# Shaping a nanobody against an MCM AAA-lid protein

The starting design was a 118-residue nanobody that sat against the loops and final strands of its target, an MCM AAA-lid domain-containing protein from Tetrapoda. All structures and outcomes here were computed, and none was checked by experiment.

Target: MSATARKRKEELAQALKKLIQSKGKTPALKYQQLFEDLRAQSDSAITKDMFDEALHALADEDYLTVTGKTVRLL

Starting design: QVQLVESGGGLVQAGGSLRLSCAASGSISSILNMGWYRQAPGKQRDFLAVIFSDGTLEYADSVKGRFTISRDNAKNTAYLQMNSLKVEDTAVYYCAARFESNPGIRYWGQGTQVTVSS

Predicted complex (target, then binder):
């Protein structure tokens, strides 16, 4: 993975983290709504694969869990 | 202004059981979730279990079937029942929680040592 690709992935994961935090006290967030919201905030096209990768990265660091279509902040 | 305090750690033989408690105190708003993590020397902190405000439970695969999380909302306390303990369960166990007043911050307890001897 190139340094530019790694930086872009880290930036998208940080943007997703901030988006999730802005949802406040909601215990369960809808996957599709998060995806659409992140796309709406971005100047670049965000694919489903890019979103899934960012989501997986946050899950790997125990920031959130994903079960079915539901995302929960840990 | 918020404090999490773990208790119930100690020395136990392999195959034994322990029950950990985590009490939240101070200026507590509604609890969004409470969870348990552990860290063995030289390792990263690992997620174990969490209970969410809607009652949903999540467990790490490594502890499913052996560990059970529960809570007592009246006491603002979460529990971790640990059964069939193994030497590899030896670690410092941490409680963590998120609160409605500051949902972007995960608060941590001081940790309690669990040592499993063969």
């Amino acid at each position: 993975m190139s340094a530019t690709a790694r930086k872009r992935k880290e930036e998208l994961a940080q943007a997703l983290k901030k988006l999730i935090q802005s949802k406040g006290k909601t215990p369960a967030l809808k996957y599709q709504q998060l995806f659409e919201d992140l796309r709406a905030q971005s100047d670049s096209a965000i694919t489903k694969d890019m979103f899934d990768e960012a989501l997986h990265a946050l899950a790997d660091e125990d920031y959130l869990t994903v079960t079915g279509k539901t995302v929960r902040l840990l | 202004q918020v404090q999490l305090v773990e208790s119930g750690g100690g020395l136990v033989q392999a195959g034994g059981s322990l029950r950990l408690s985590c009490a939240a105190s101070g200026s507590i708003s509604s609890i969004l979730n409470m969870g348990w993590y552990r860290q063995a020397p030289g390792k990263q902190r690992d997620f174990l279990a969490v209970i969410f405000s809607d009652g949903t439970l999540e467990y790490a695969d490594s502890v499913k079937g052996r560990f059970t999380i529960s809570r007592d909302n009246a006491k603002n306390t979460a529990y971790l029942q640990m059964n069939s303990l193994k030497v590899e369960d030896t670690a410092v166990y941490y409680c963590a929680a998120r609160f409605e007043s500051n949902p972007g911050i995960r608060y941590w307890g001081q940790g309690t040592q669990v040592t499993v001897s063969s």

Numbering runs sequentially along each chain, without an antibody scheme. All three of the binder's variable loops, or CDRs, reached the target. In CDR1, N33 hydrogen-bonded to the backbone of target L73. In CDR2, F52, D54 and T56 gathered around target R72. In CDR3, R98 and R106 held target L74, which also rested against binder V50 and framework residue F47.

Each step mutated the baseline, meaning the best binder so far.

## Step 1

The mutations were D to Q at position 54, E to L at 58 and R to I at 98. The predicted verdict was far worse binding. No reliable pose emerged, possibly because the mutations removed side chains that had formed a salt bridge to target R72 and hydrogen bonds to target T67 and L74.

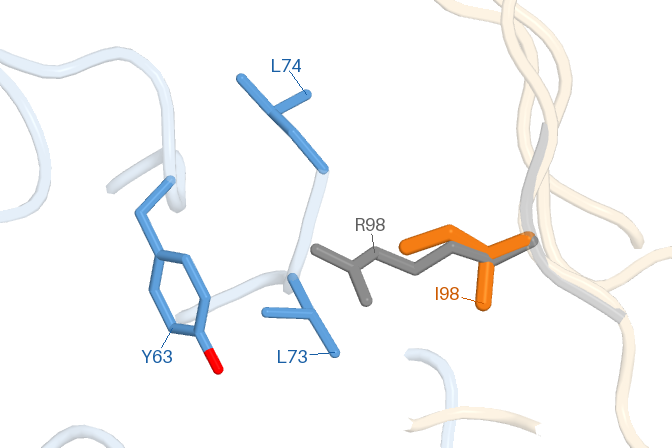
R to I at position 98, overlaid on the baseline pose, with the old side chain gray, the new one orange and target Y63, L73 and L74 blue. The close-ups each come from a single predicted structure, whose polar contacts are dashed; only those that persist from model to model count as bonds in the text.

## Step 2

Against the baseline, L to Y at position 32 with E to I at 58 roughly tied on predicted binding. The larger Y32 reached target L73, while I58 gave up the hydrogen bond to target T67. Binder T56 lost its hydrogen bond to target R72, and CDR3 traded packing for backbone hydrogen bonds. Gains and losses may have cancelled, and the baseline stayed.

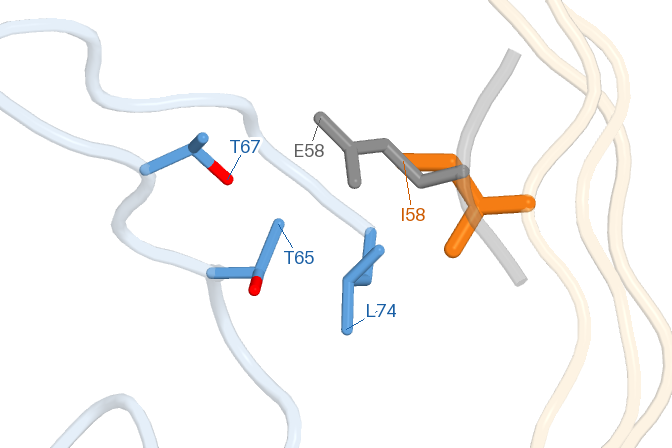
E to I at position 58, beside target T65, T67 and L74.

## Step 3

The variant with L to A at position 32, S to R at 53 and E to A at 100 was predicted to bind far more loosely. It could not be placed reliably. E100 had leaned on target K25 and the other two made only glancing contact, which hardly explained so large a drop.

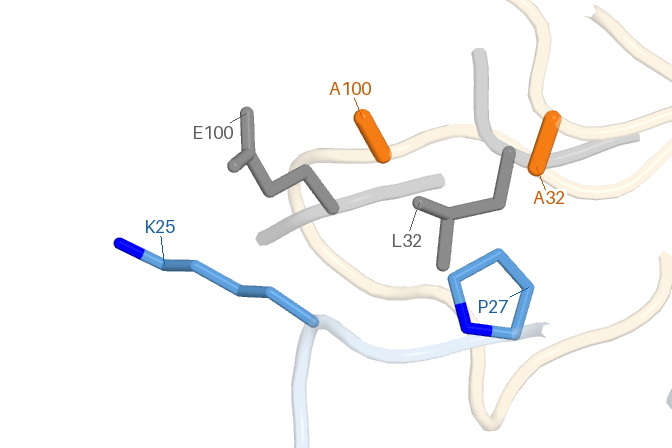
E to A at position 100 and L to A at 32, with target K25 and P27.

## Step 4

With D to E at position 54 and P to N at 103, engagement was expected to suffer. E54 kept the salt bridge to target R72 and N103 added a hydrogen bond to the backbone of target Q21, though binder F47 stopped packing against target D62. These contacts offered no clear explanation.

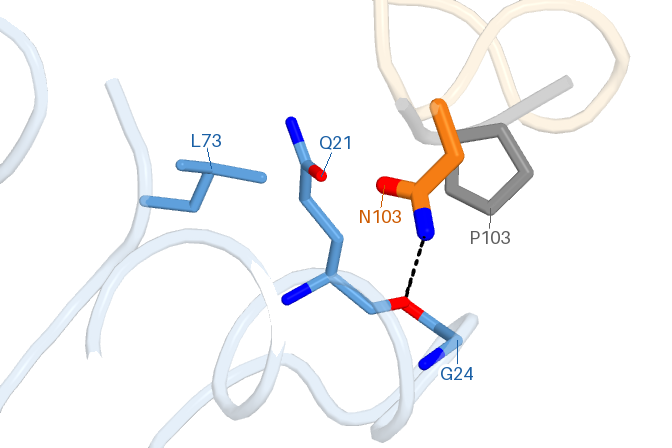
P to N at position 103, near target Q21, G24 and L73.

## Step 5

For S to T at position 53, E to D at 58 and R to Y at 106, the computed verdict was much worse binding, with no dependable pose. R106 had hydrogen-bonded to the backbone of target D62 and L74. Tyrosine lacks arginine's charge and multiple donors, so it probably could not do the same job.

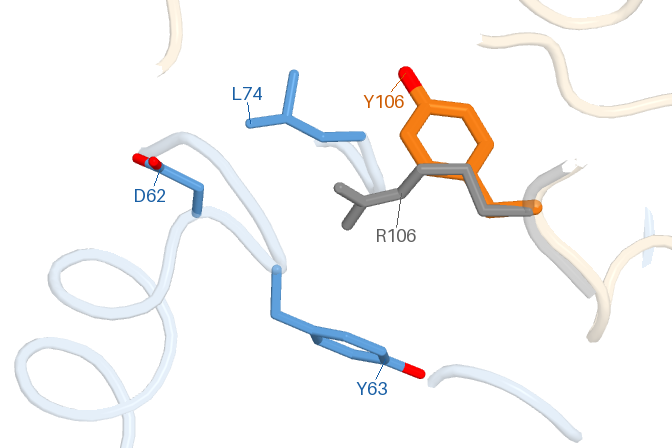
R to Y at position 106, overlaid on the baseline pose beside target D62, Y63 and L74.

## Step 6

Pairing N to H at position 33 with R to Y at 106 lost heavily to the baseline on predicted binding. The pose was uncertain. Both original side chains had hydrogen-bonded to the target's backbone, and rings may have fitted that geometry poorly.

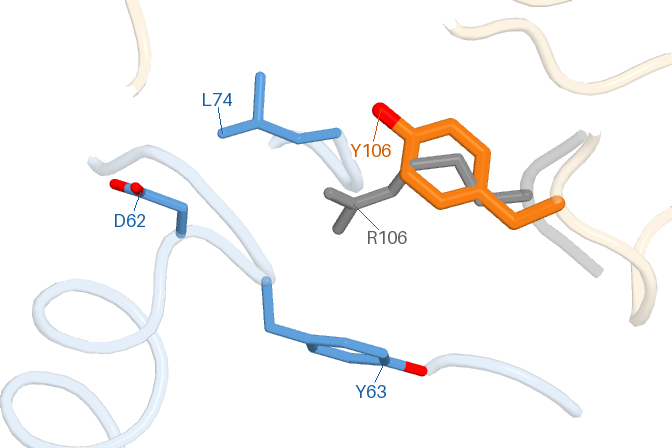
R to Y at position 106, laid onto the baseline pose with target D62, Y63 and L74.

## Step 7

Combining L to G at position 32, D to N at 54 and R to Y at 106 gave a much looser predicted binder with no convincing placement. Neutral asparagine could not preserve the salt bridge to target R72, which may have compounded the loss of binder R106.

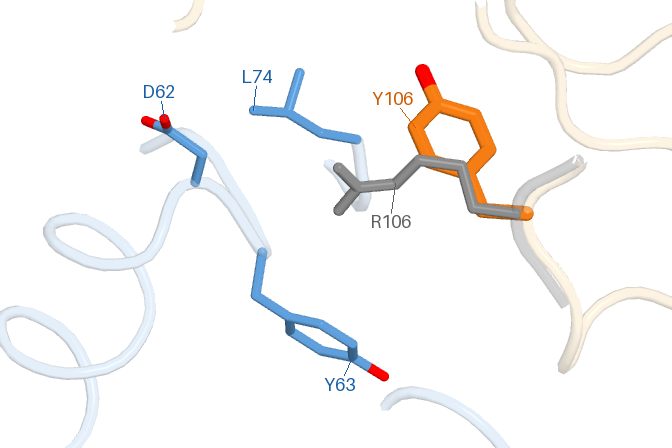
R to Y at position 106, superimposed on the baseline pose near target D62, Y63 and L74.

## Step 8

When the binder took on N to V at position 33, D to E at 54 and P to N at 103, predicted engagement weakened. V33 lost the hydrogen bond to target L73, and N103 made no lasting contact. Target R72 kept its salt bridge but lost its hydrogen bond to binder T56. Step 4 had declined without V33, so valine was unlikely to be the whole cause.

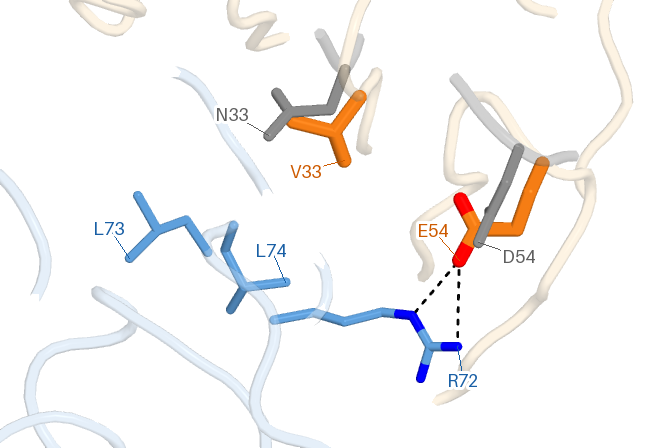
N to V at position 33 and D to E at 54, with target R72, L73 and L74.

## Step 9

Next came L to Y at position 32, T to V at 56 and E to I at 58. Predicted binding improved, and all three entered the baseline.

Where leucine had only brushed target K25, Y32 lay against target K25, P27 and L73 and hydrogen-bonded to the backbone of target T26. V56 still packed against target R72, without threonine's hydrogen bond, while I58 only grazed the surface. Valine alone separated this variant from step 2, suggesting that a nonpolar neighbor suited the arginine's hydrocarbon stem in this background.

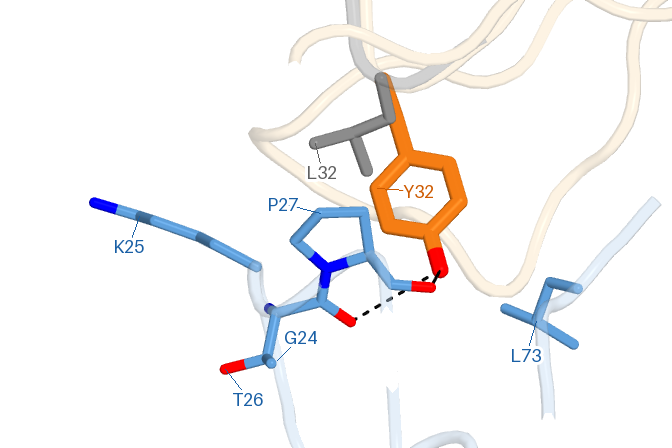
L to Y at position 32, with target K25, T26, P27 and L73.

## Step 10

Against the new baseline, V to Y at position 50, F to E at 52 and S to I at 53 lost badly on predicted binding. Salt bridges appeared from E52 to target R72 and from binder E100 to target K25. They apparently could not offset the costs, which may have included lost packing between position 52 and target L73, and between binder R106 and target L74.

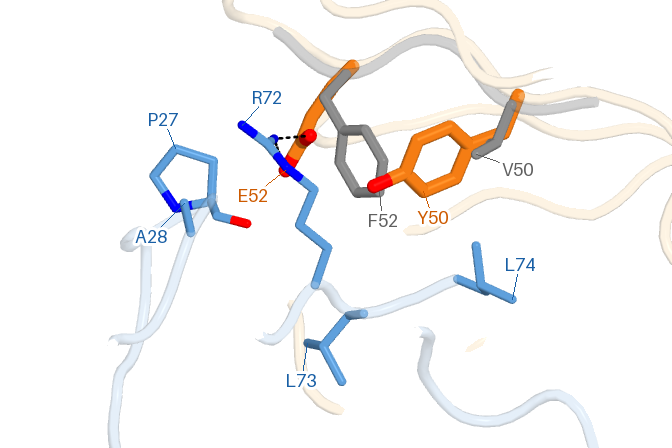
F to E at position 52 and V to Y at 50, with target P27, R72, L73 and L74.

## Step 11

A variant carrying D to T at position 54, I to E at 58 and G to T at 104 was modelled as binding far more loosely. E58 recovered its hydrogen bond to target T67, and T104 met target Q21. However, T54 lost both the salt bridge to target R72 and the packing against target P27, plausibly the greater cost.

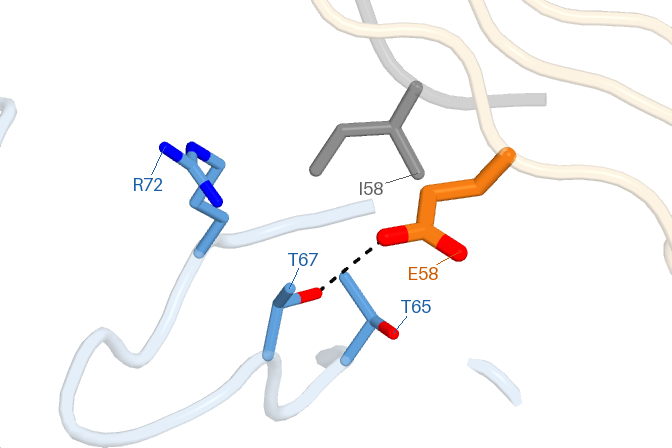
I to E at position 58, beside target T65, T67 and R72.

## Step 12

With Y to T at position 32, P to Q at 103 and R to Y at 106, engagement was expected to fall sharply. No trustworthy pose remained. Threonine was probably too short to span target K25, P27 and L73, and the backbone-binding R106 was gone too.

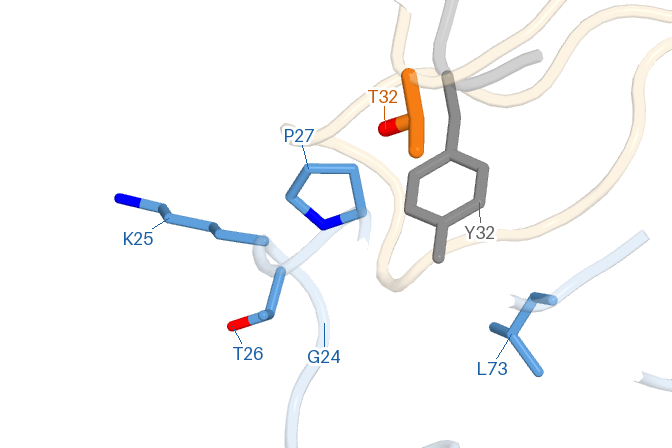
Y to T at position 32, near target K25, T26, P27 and L73.

## Step 13

For Y to Q at position 32, N to Y at 33 and R to L at 98, the predicted verdict was far worse binding. All three original residues had contacted target L73, so replacing them together may explain why no clear pose emerged.

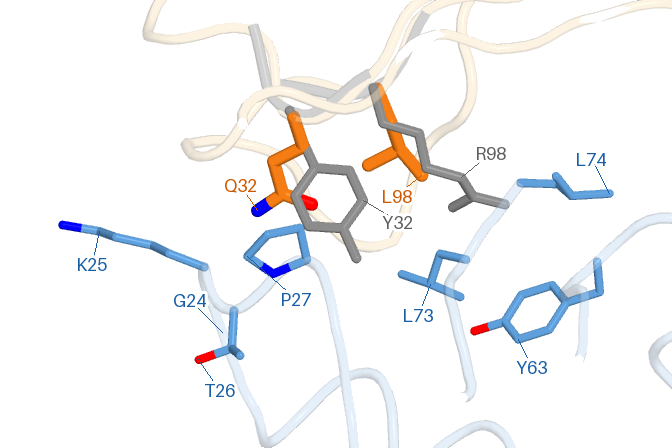
Y to Q at position 32 and R to L at 98, overlaid on the baseline pose with target K25, P27, L73 and L74.

## Step 14

Together, F to Q at position 52, G to A at 104 and I to V at 105 beat the baseline on predicted binding and were carried forward.

Q52 exchanged aromatic packing for a hydrogen bond to the backbone of target L73. A104 settled against target Q21 and used its own backbone to hydrogen-bond to target Y63, while V105 made no lasting contact. Binder I58 gained packing against target R72 and L74, as binder R98 and R106 lost theirs against that leucine. No single mutation could be credited.

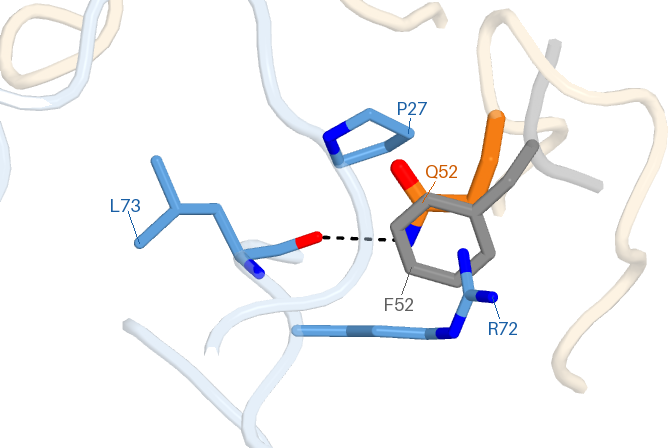
F to Q at position 52, beside target P27, R72 and L73.

## Step 15

The variant with Y to L at position 32, L to T at 57 and I to E at 58 was predicted to bind much more loosely. Of tyrosine's broad footprint, L32 kept only target K25. E58 traded packing for the hydrogen bond to target T67, and position 57 stayed off the interface. Lost packing seemed the likeliest cause.

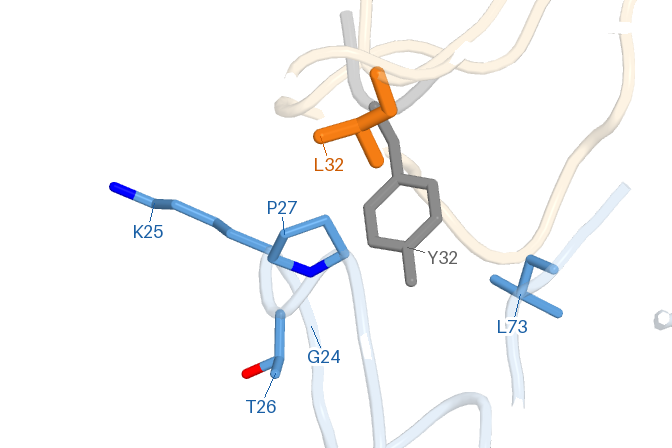
Y to L at position 32, with target K25, T26, P27 and L73.

## Step 16

Taking on V to D at position 56, A to H at 104 and R to Y at 106 severely impaired predicted engagement and left the pose unresolved. Besides removing R106, the mutations put a charge where valine had packed against target R72 and a ring where alanine had met target Q21. Any of these could have contributed.

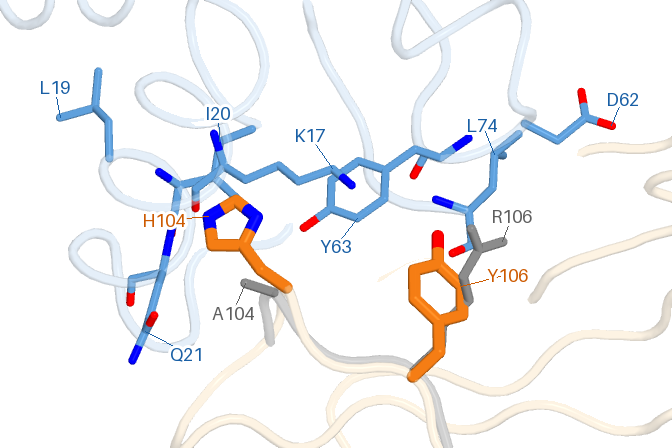
R to Y at position 106 and A to H at 104, overlaid on the baseline pose with target Q21, D62, Y63 and L74.

## Step 17

For N to M at position 33 and Q to L at 52, the computed verdict was much worse binding, without a reliable placement. Both amides had hydrogen-bonded to the backbone of target L73. Nonpolar replacements may have left that backbone without partners.

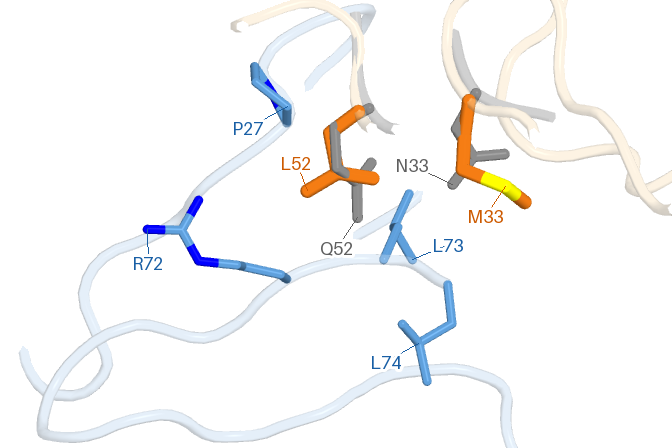
Q to L at position 52 and N to M at 33, with target P27, R72, L73 and L74.

## Step 18

Against the baseline, Y to D at position 32, P to L at 103 and R to Y at 106 lost by a wide margin on predicted binding. The pose was uncertain. Proline had only skimmed the target, so losing Y32's packing and R106's hydrogen bond to target D62 seemed more consequential.

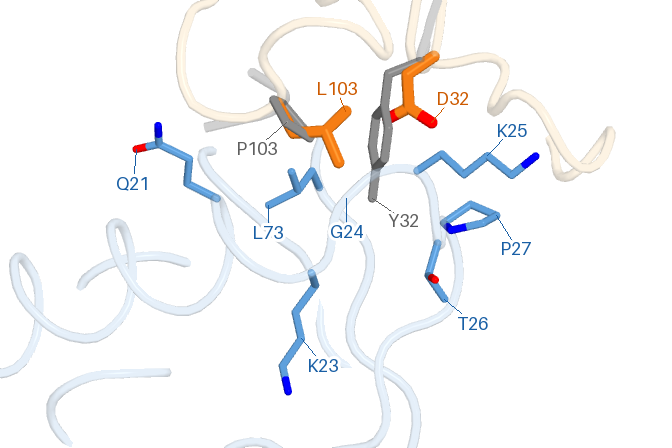
Y to D at position 32 and P to L at 103, overlaid on the baseline pose with target G24, K25, P27 and L73.

## Step 19

The variant with Q to F at position 52 and P to L at 103 was predicted to bind more tightly and became the baseline. F52 again covered target P27, R72 and L73, and L103 rested on target G24. Binder R98 and R106 regained their packing against target L74. These gains apparently outweighed the lost hydrogen bonds from binder Q52 and Y32, though neither mutation was tested alone.

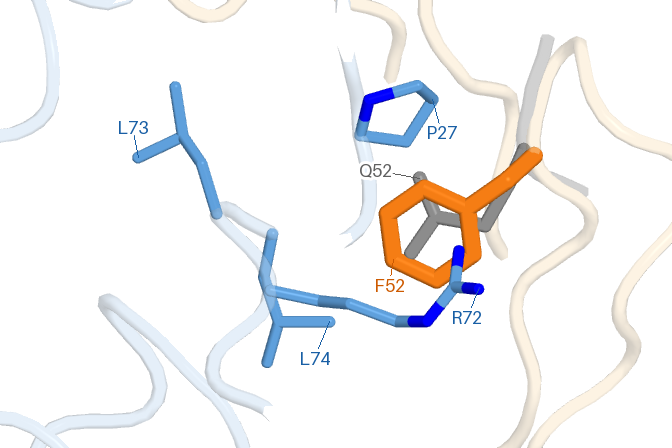
Q to F at position 52, with target P27, R72, L73 and L74.

## What the target wants

Step 19 gave the best design, with a confidently modelled interface and far better predicted binding than the start. Its changed residues were Y32, V56, I58, L103, A104 and V105.

Final design: QVQLVESGGGLVQAGGSLRLSCAASGSISSIYNMGWYRQAPGKQRDFLAVIFSDGVLIYADSVKGRFTISRDNAKNTAYLQMNSLKVEDTAVYYCAARFESNLAVRYWGQGTQVTVSS

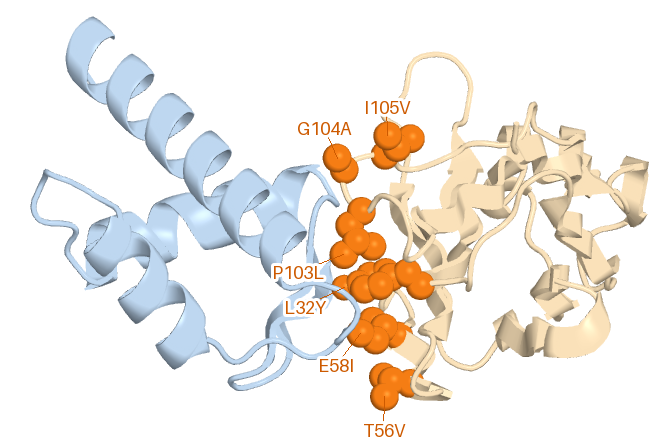
The final complex, with the target pale blue, the binder pale orange and side chains that differ from the start as orange spheres.

The predictions favored aromatic rings at binder positions 32 and 52 over target P27 and L73, although glutamine was workable at 52. Around target R72, they favored aspartate at 54 for a salt bridge and nonpolar valine at 56, with isoleucine nearby at 58. The target's backbone at D62, L73 and L74 was best served by asparagine at 33 and arginines at 98 and 106, while hydrophobic binder F47 and V50 cradled target L74. Leucine at 103 and a small alanine at 104 accompanied gains.

The predictions argued against shrinking Y32, removing the charge at 54, or replacing N33, R98 or R106. Every variant with tyrosine at 106 lacked a reliable pose, though all of these changes came alongside others. Extra salt bridges or hydrogen bonds did not guarantee better predicted binding, especially when they came at the expense of packing.